The target was the LexA repressor DNA-binding domain-containing protein.

Target sequence: MTIREIKSRKHMEYKQNRKDIYYFIVKYEKRKGKMPQIKTIAEELDLSPSAVQRHLRQFADDGLIEFSGSNSHRKYRLIRKNER

Starting nanobody sequence, numbered sequentially: EVQLLESGGGEVQPGGSLRLSCAASGFTFSRSLLSWYRQAPGKQREWVSTISSKGKTSYAESVKGRFTISRDNAKNTLYLQMSSLRAEDTAVYYCAKAKYSFFDDPSDPSTYEYWGQGTLVTVKP

In silico complex, binder last:
Amino acid sequence: MTIREIKSRKHMEYKQNRKDIYYFIVKYEKRKGKMPQIKTIAEELDLSPSAVQRHLRQFADDGLIEFSGSNSHRKYRLIRKNER
Amino acid sequence: EVQLLESGGGEVQPGGSLRLSCAASGFTFSRSLLSWYRQAPGKQREWVSTISSKGKTSYAESVKGRFTISRDNAKNTLYLQMSSLRAEDTAVYYCAKAKYSFFDDPSDPSTYEYWGQGTLVTVKP
Repeated sequence: MTIREIKSRKHMEYKQNRKDIYYFIVKYEKRKGKMPQIKTIAEELDLSPSAVQRHLRQFADDGLIEFSGSNSHRKYRLIRKNER
Repeated sequence: EVQLLESGGGEVQPGGSLRLSCAASGFTFSRSLLSWYRQAPGKQREWVSTISSKGKTSYAESVKGRFTISRDNAKNTLYLQMSSLRAEDTAVYYCAKAKYSFFDDPSDPSTYEYWGQGTLVTVKP
């Protein structure tokens, strides 16, 4: 497998993981009334906790979620469409 | 650039067997939730079977015990082994890739974002 093929596969995995995590969070919050823990997401989607954290940071950078609280008690929430 | 290409359809006698294949590219096959659907002439598309990325399977009641879904992640290929075929199994068979890789409602066609062109299975009277 060439270097180009490896990079292309990683890009496709990143794209799929991103939308799986976001949709899982939205469905989980709608069903449970609370945000899922990182380890819940990681276990359910068969991803490492660090991969999940990376995507959550990207979601925050993109304005889709918002972190709050201290580093040891950090929480996050979905940013609603009406909060543009 | 997602592609799903079905093959293995043809004519078969009642009670016969066929194995359908779906060659896939353009997405992470090993992490995908995949299904077979079928459509008889004049009817709506009907869910047949689903396989998750971890190999969990489910089947429509009408095909349980006769059809087996499987996947080969090394070959990016989805399979449907059909046996004990009946006239009512005559249809165009489609493979489909779900929008998300975790289990959702497999019998709702809106669950799927990509569809193949189909392969015709004809079970002779």

All structures and binding effects described here were computed, not measured, and experiments might show otherwise.

## Variant 1: positions 28 and 31

In the predictions, p.Thr28Ile + p.Arg31Lys appeared to boost binding over the starting design. In CDR1, Thr28 had rested against target Glu13, and the larger isoleucine also reached Arg9 and Met12. Lys31 kept arginine's hydrogen bond to target Asn17 but lost those to the backbone of Leu45 and Asp46. Both changes were carried forward, though neither could be credited alone.

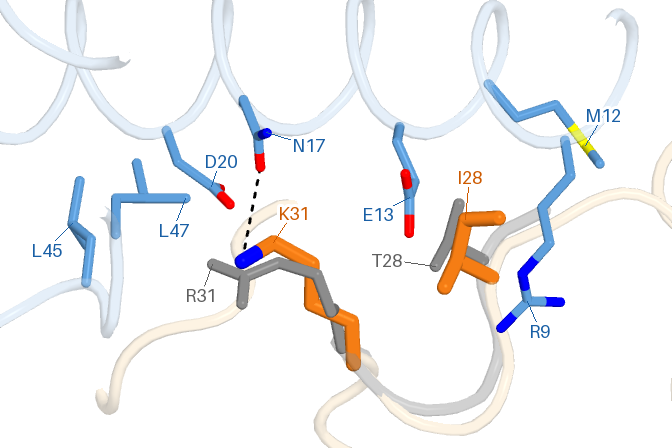
Changes p.Thr28Ile + p.Arg31Lys (old side chains gray, new orange) with target Arg9, Met12, Glu13 and Asn17 (blue). Throughout, dashed lines are the polar contacts of just the one model drawn; some don't hold up in repeat predictions, and the text doesn't count them.

## Variant 2: position 104

The change p.Asp104Ser appeared inconsequential for predicted binding. In CDR3, aspartate had formed a hydrogen bond with target Tyr23 and a salt bridge with Lys27, whereas serine only grazed Tyr23. Those polar contacts therefore seemed to add little net benefit. Asp104 stayed.

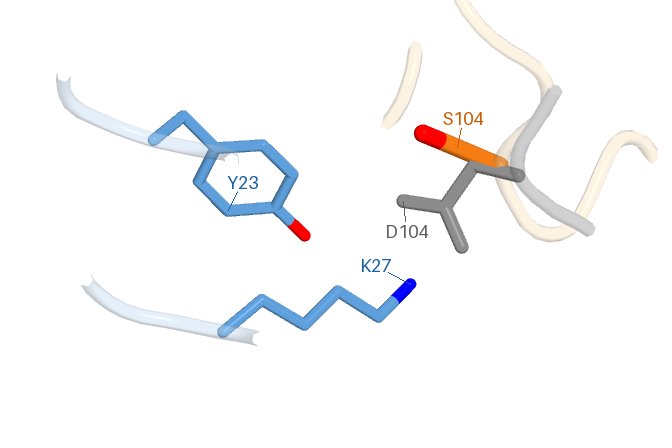
Change p.Asp104Ser beside target Tyr23 and Lys27.

## Variant 3: position 111

The computed result for p.Thr111Met was improved binding. Threonine at this CDR3 position had made no steady contact, while methionine lay against target Tyr23. Its longer, flexible, nonpolar side chain plausibly suited the aromatic ring. Met111 joined the best design so far.

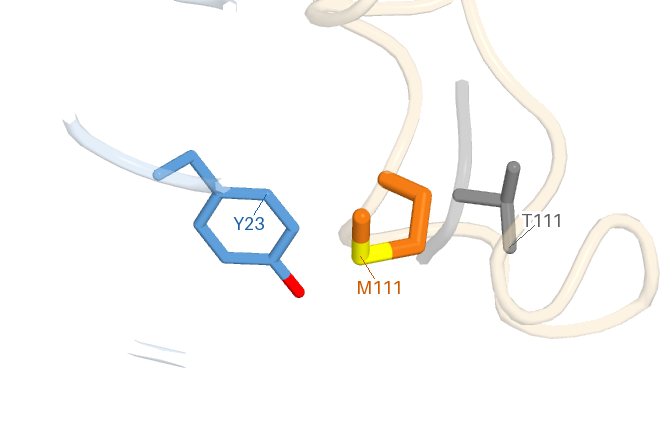
Change p.Thr111Met beside target Tyr23.

## Variant 4: positions 54 and 100

Introducing p.Lys54Met + p.Tyr100Leu gave a steep decline in predicted binding. In CDR2, Lys54 had leaned on target Asp46, which methionine hardly reached. In CDR3, leucine still met target Lys19 and Tyr23, as tyrosine had. Losing either the aromatic ring or a positive charge near Asp46 could have been responsible. Neither change was kept.

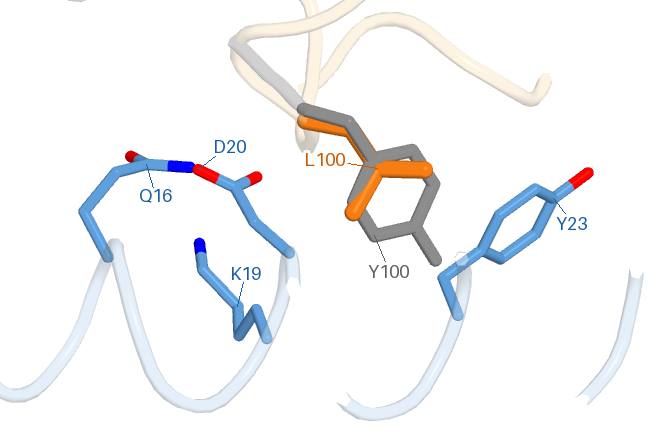
Change p.Tyr100Leu with target Gln16, Lys19, Asp20 and Tyr23.

## Variant 5: positions 101 and 113

With p.Ser101His + p.Glu113Gln, modelled target engagement was greatly reduced relative to the best design so far. In CDR3, Ser101 had hydrogen-bonded to target Asp20 through its backbone and side chain, and Glu113 had formed a salt bridge with target Lys19. The variant could not be placed reliably on the target, so the cost of losing the hydroxyl or the charge remained conjecture. It was discarded.

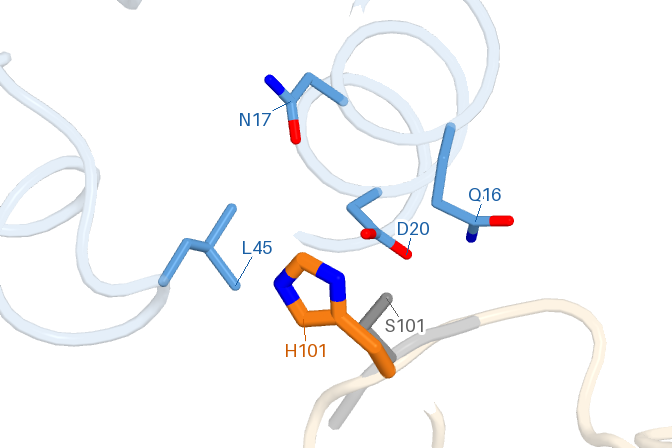
Change p.Ser101His with target Gln16, Asn17, Asp20 and Leu45.

## Variant 6: position 101

The p.Ser101Lys variant was predicted to bind more weakly than the best design so far. Lysine kept the backbone hydrogen bond to target Asp20 and bonded to the backbone of Leu45, but replaced serine's side-chain bond to Asp20 with simple packing. Binder Lys31 also lost target Asn17, and binder Phe102 lost Asp20, suggesting that the long side chain disturbed the surrounding fit. Ser101 stayed.

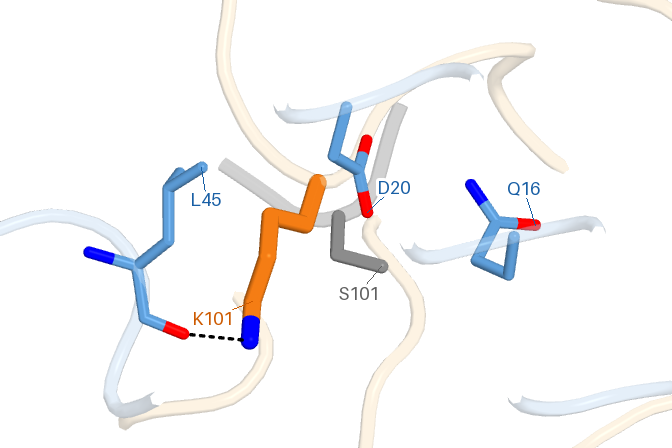
Change p.Ser101Lys with target Gln16, Asp20 and Leu45.

## Variant 7: positions 100 and 104

As modelled, p.Tyr100Trp + p.Asp104Leu appeared to compromise binding. Tryptophan contacted target Tyr23 and Lys27 instead of Lys19 and Tyr23. Leu104 touched target Lys27 but lacked aspartate's salt bridge and Tyr23 contacts. Binder Lys99 lost its backbone bond to target Lys19, and binder Met111 left Tyr23. Since serine had been tolerated at 104, the bulkier ring was a plausible but unproven cause. Both changes were dropped.

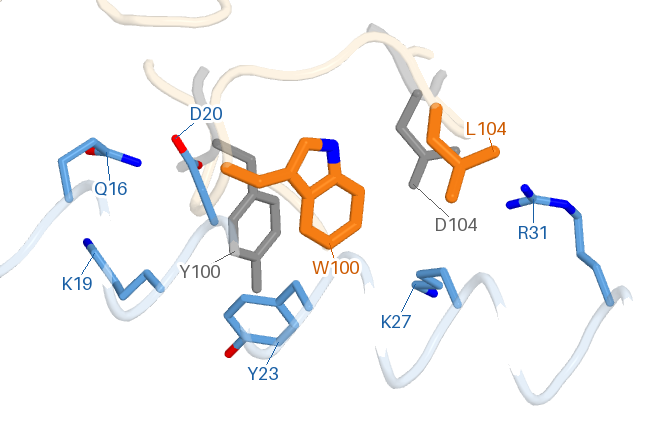
Changes p.Tyr100Trp + p.Asp104Leu with target Lys19, Tyr23 and Lys27.

## Variant 8: positions 28 and 103

The pair p.Ile28Ser + p.Phe103Ile appeared beneficial to predicted binding. Ser28 remained against target Met12 and Glu13 but no longer reached Arg9. Neither residue at CDR3 position 103 made steady target contact, and binder Met111 lost its packing with target Tyr23. The contacts thus did not explain the gain. Both changes were carried forward.

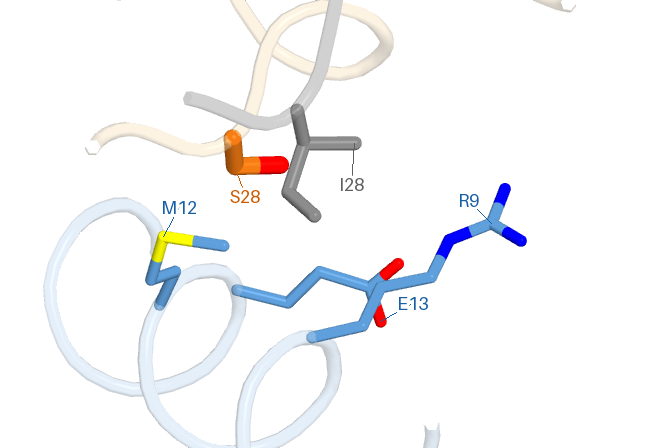
Change p.Ile28Ser with target Arg9, Met12 and Glu13.

## Variant 9: position 28

The computed result for p.Ser28Met was essentially unaffected binding. Methionine sat against target Met12 and Glu13 just as serine had, suggesting that extra nonpolar bulk offered little here. Ser28 stayed.

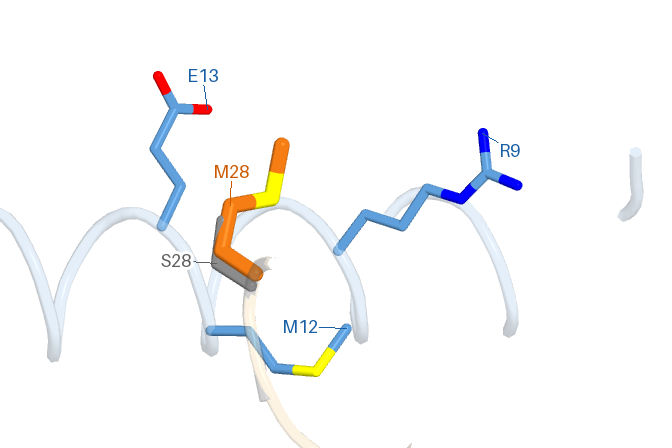
Change p.Ser28Met with target Arg9, Met12 and Glu13.

## Variant 10: position 101

Introducing p.Ser101Lys, now alongside Ser28 and Ile103, gave a large decline in predicted binding. Lysine again lacked serine's side-chain bond to target Asp20 and reached Leu45. This time the nanobody shifted: its Lys54 gained a hydrogen bond to the backbone of target Glu43, while CDR1 lost its contacts with target Met12, Glu13 and Asn17. A charge complementary to Asp20 apparently could not offset the added length, and the change was rejected.

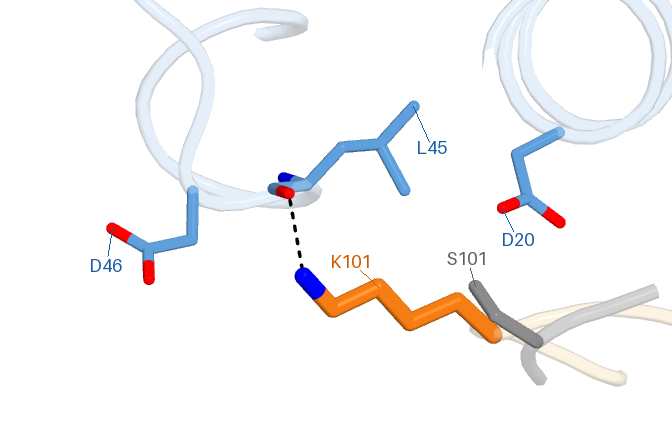
Change p.Ser101Lys with target Asp20, Leu45 and Asp46.

## Variant 11: positions 31 and 99

With p.Lys31Tyr + p.Lys99Asp, modelled engagement fell far below that of the best design so far. Lys31 had hydrogen-bonded to target Asn17, and the backbone of CDR3 Lys99 to target Gln16. No dependable arrangement of the new complex emerged. Removing positive charge near a helix bearing Glu13 and Asp20 may have been unfavorable. Both lysines were retained.

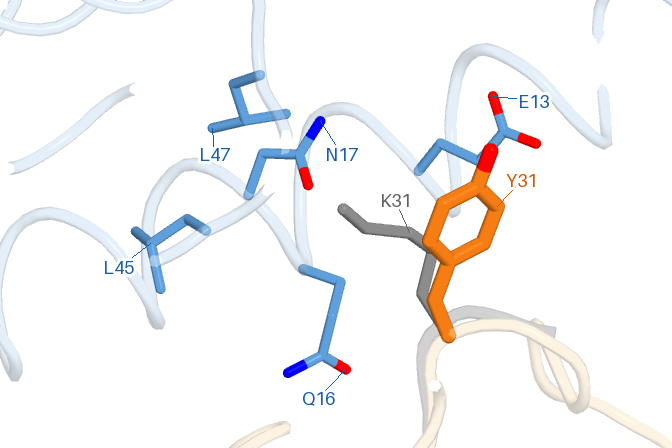
Change p.Lys31Tyr with target Glu13, Gln16 and Asn17.

## Variant 12: positions 30 and 101

The p.Ser30Thr + p.Ser101Phe variant was predicted to bind far more weakly than the best design so far. In CDR1, Thr30 lost serine's faint contact with target Glu13. Phe101 kept the backbone bond to target Asp20 and pressed against Asp20, Phe24 and Leu45, but had no hydroxyl to offer. Binder Phe102 lost Asp20, and binder Ser28 lost target Met12 and Glu13. Crowding at 101 was a reasonable inference, given the lysine results. Neither change was kept.

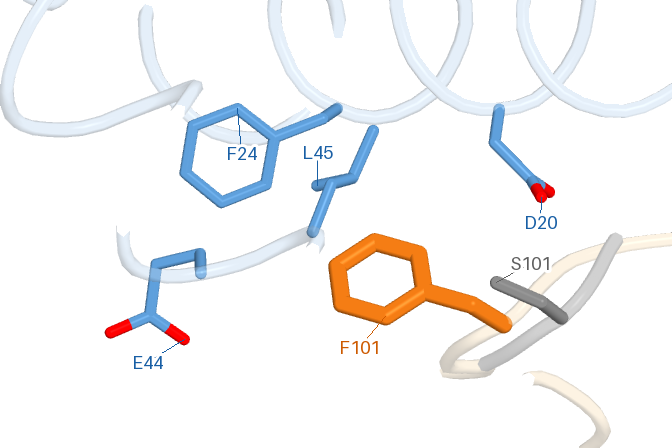
Change p.Ser101Phe with target Asp20, Phe24, Glu44 and Leu45.

## Variant 13: positions 28 and 97

In the predictions, p.Ser28Asp + p.Lys97Leu appeared to compromise binding severely. Asp28 replaced packing against target Met12 and Glu13 with a negative charge close to the like-charged Glu13. In CDR3, Lys97 had hydrogen-bonded to target Gln16 despite lying near positive Lys19, whereas leucine made no steady contact. Binder Met111 regained target Tyr23, but the new repulsion, the missing bond or both presumably outweighed this. The variant was discarded.

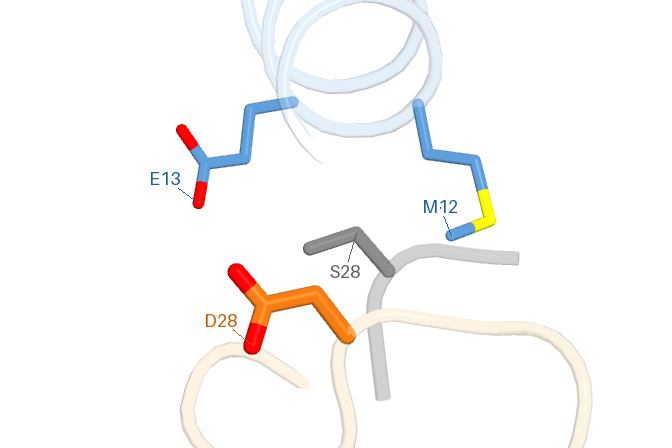
Change p.Ser28Asp beside target Met12 and Glu13.

## Variant 14: position 32

The change p.Ser32Asn appeared highly detrimental to predicted binding. In CDR1, serine had only brushed target Gln16. Asparagine hydrogen-bonded to it, while binder Ser28 lost target Met12. These modest differences did not account for so large a decline, although the larger side chain may have fitted poorly. Ser32 stayed.

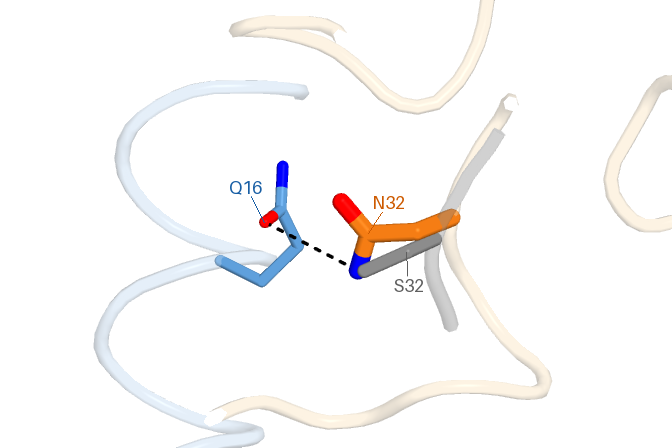
Change p.Ser32Asn beside target Gln16.

## Variant 15: positions 26 and 100

The computed result for p.Gly26Glu + p.Tyr100Gly was much poorer binding. Gly26 in CDR1 had skimmed target Met12, and Tyr100 had lain against target Lys19 and Tyr23. The variant's placement was too uncertain to assign contacts. Glycine at 100 removed the ring and probably loosened the loop, though Glu26 may also have contributed. Both changes were dropped.

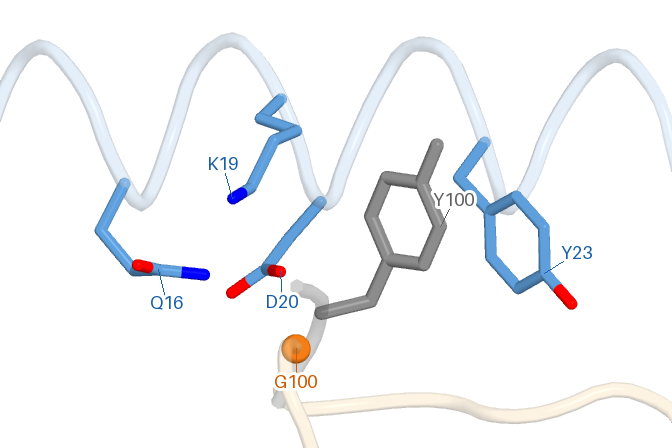
Change p.Tyr100Gly with target Gln16, Lys19, Asp20 and Tyr23.

## Variant 16: positions 26 and 28

The p.Gly26Asn + p.Ser28Ala variant was predicted to bind on par with the best design so far. Asn26, like glycine, only skimmed target Met12, and Ala28 preserved serine's contacts with Met12 and Glu13. Binder Lys31 gained packing against target Glu13. This part of CDR1 seemed tolerant of uncharged replacements, but neither change was adopted.

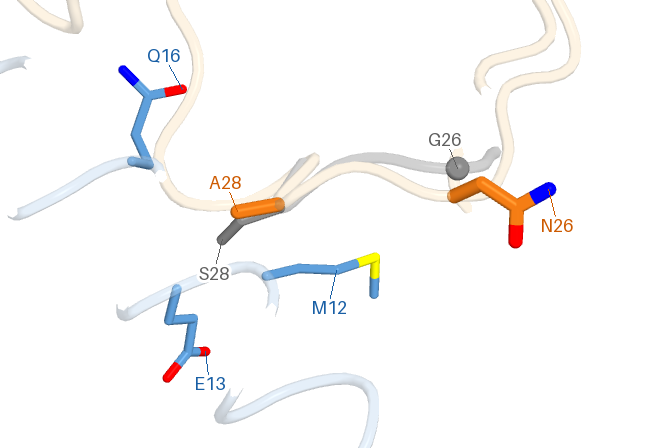
Changes p.Gly26Asn + p.Ser28Ala with target Met12, Glu13 and Gln16.

## The final design

Variant 8 was the best overall, carrying p.Thr28Ser + p.Arg31Lys + p.Phe103Ile + p.Thr111Met relative to the start. It was predicted to bind far better than the starting design, and its interface was modelled with confidence.

Final sequence: EVQLLESGGGEVQPGGSLRLSCAASGFSFSKSLLSWYRQAPGKQREWVSTISSKGKTSYAESVKGRFTISRDNAKNTLYLQMSSLRAEDTAVYYCAKAKYSFIDDPSDPSMYEYWGQGTLVTVKP

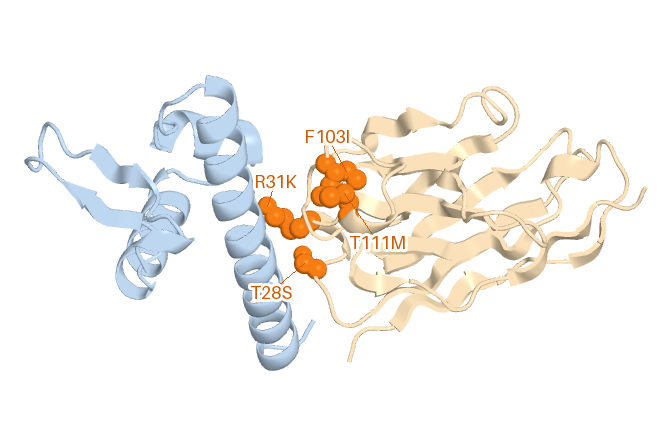
The final complex, with the target pale blue, the binder pale orange and side chains that differ from the start as orange spheres.

The predictions favored a binder whose CDR3 carried most of the interface. Position 101 was best served by a small hydrogen-bond donor, serine, facing target Asp20. It was flanked by aromatic residues: Tyr100 against target Lys19 and Tyr23, and Phe102, never varied, against target Asp20, Tyr23, Phe24 and Leu45. Methionine was preferred to threonine at 111, although its Tyr23 contact did not persist.

Around this core, binder Lys31 bonded to target Asn17, binder Lys97 and the Lys99 backbone to target Gln16, and binder Glu113 to target Lys19. The predictions favored keeping these residues, though each was replaced only alongside another change. Position 28 accepted uncharged side chains of several sizes, and 104 accepted serine.

The predictions disfavored lysine at 101 and asparagine at 32. Paired changes also cautioned against other bulky residues at 101, replacing Tyr100, and placing an acid beside target Glu13.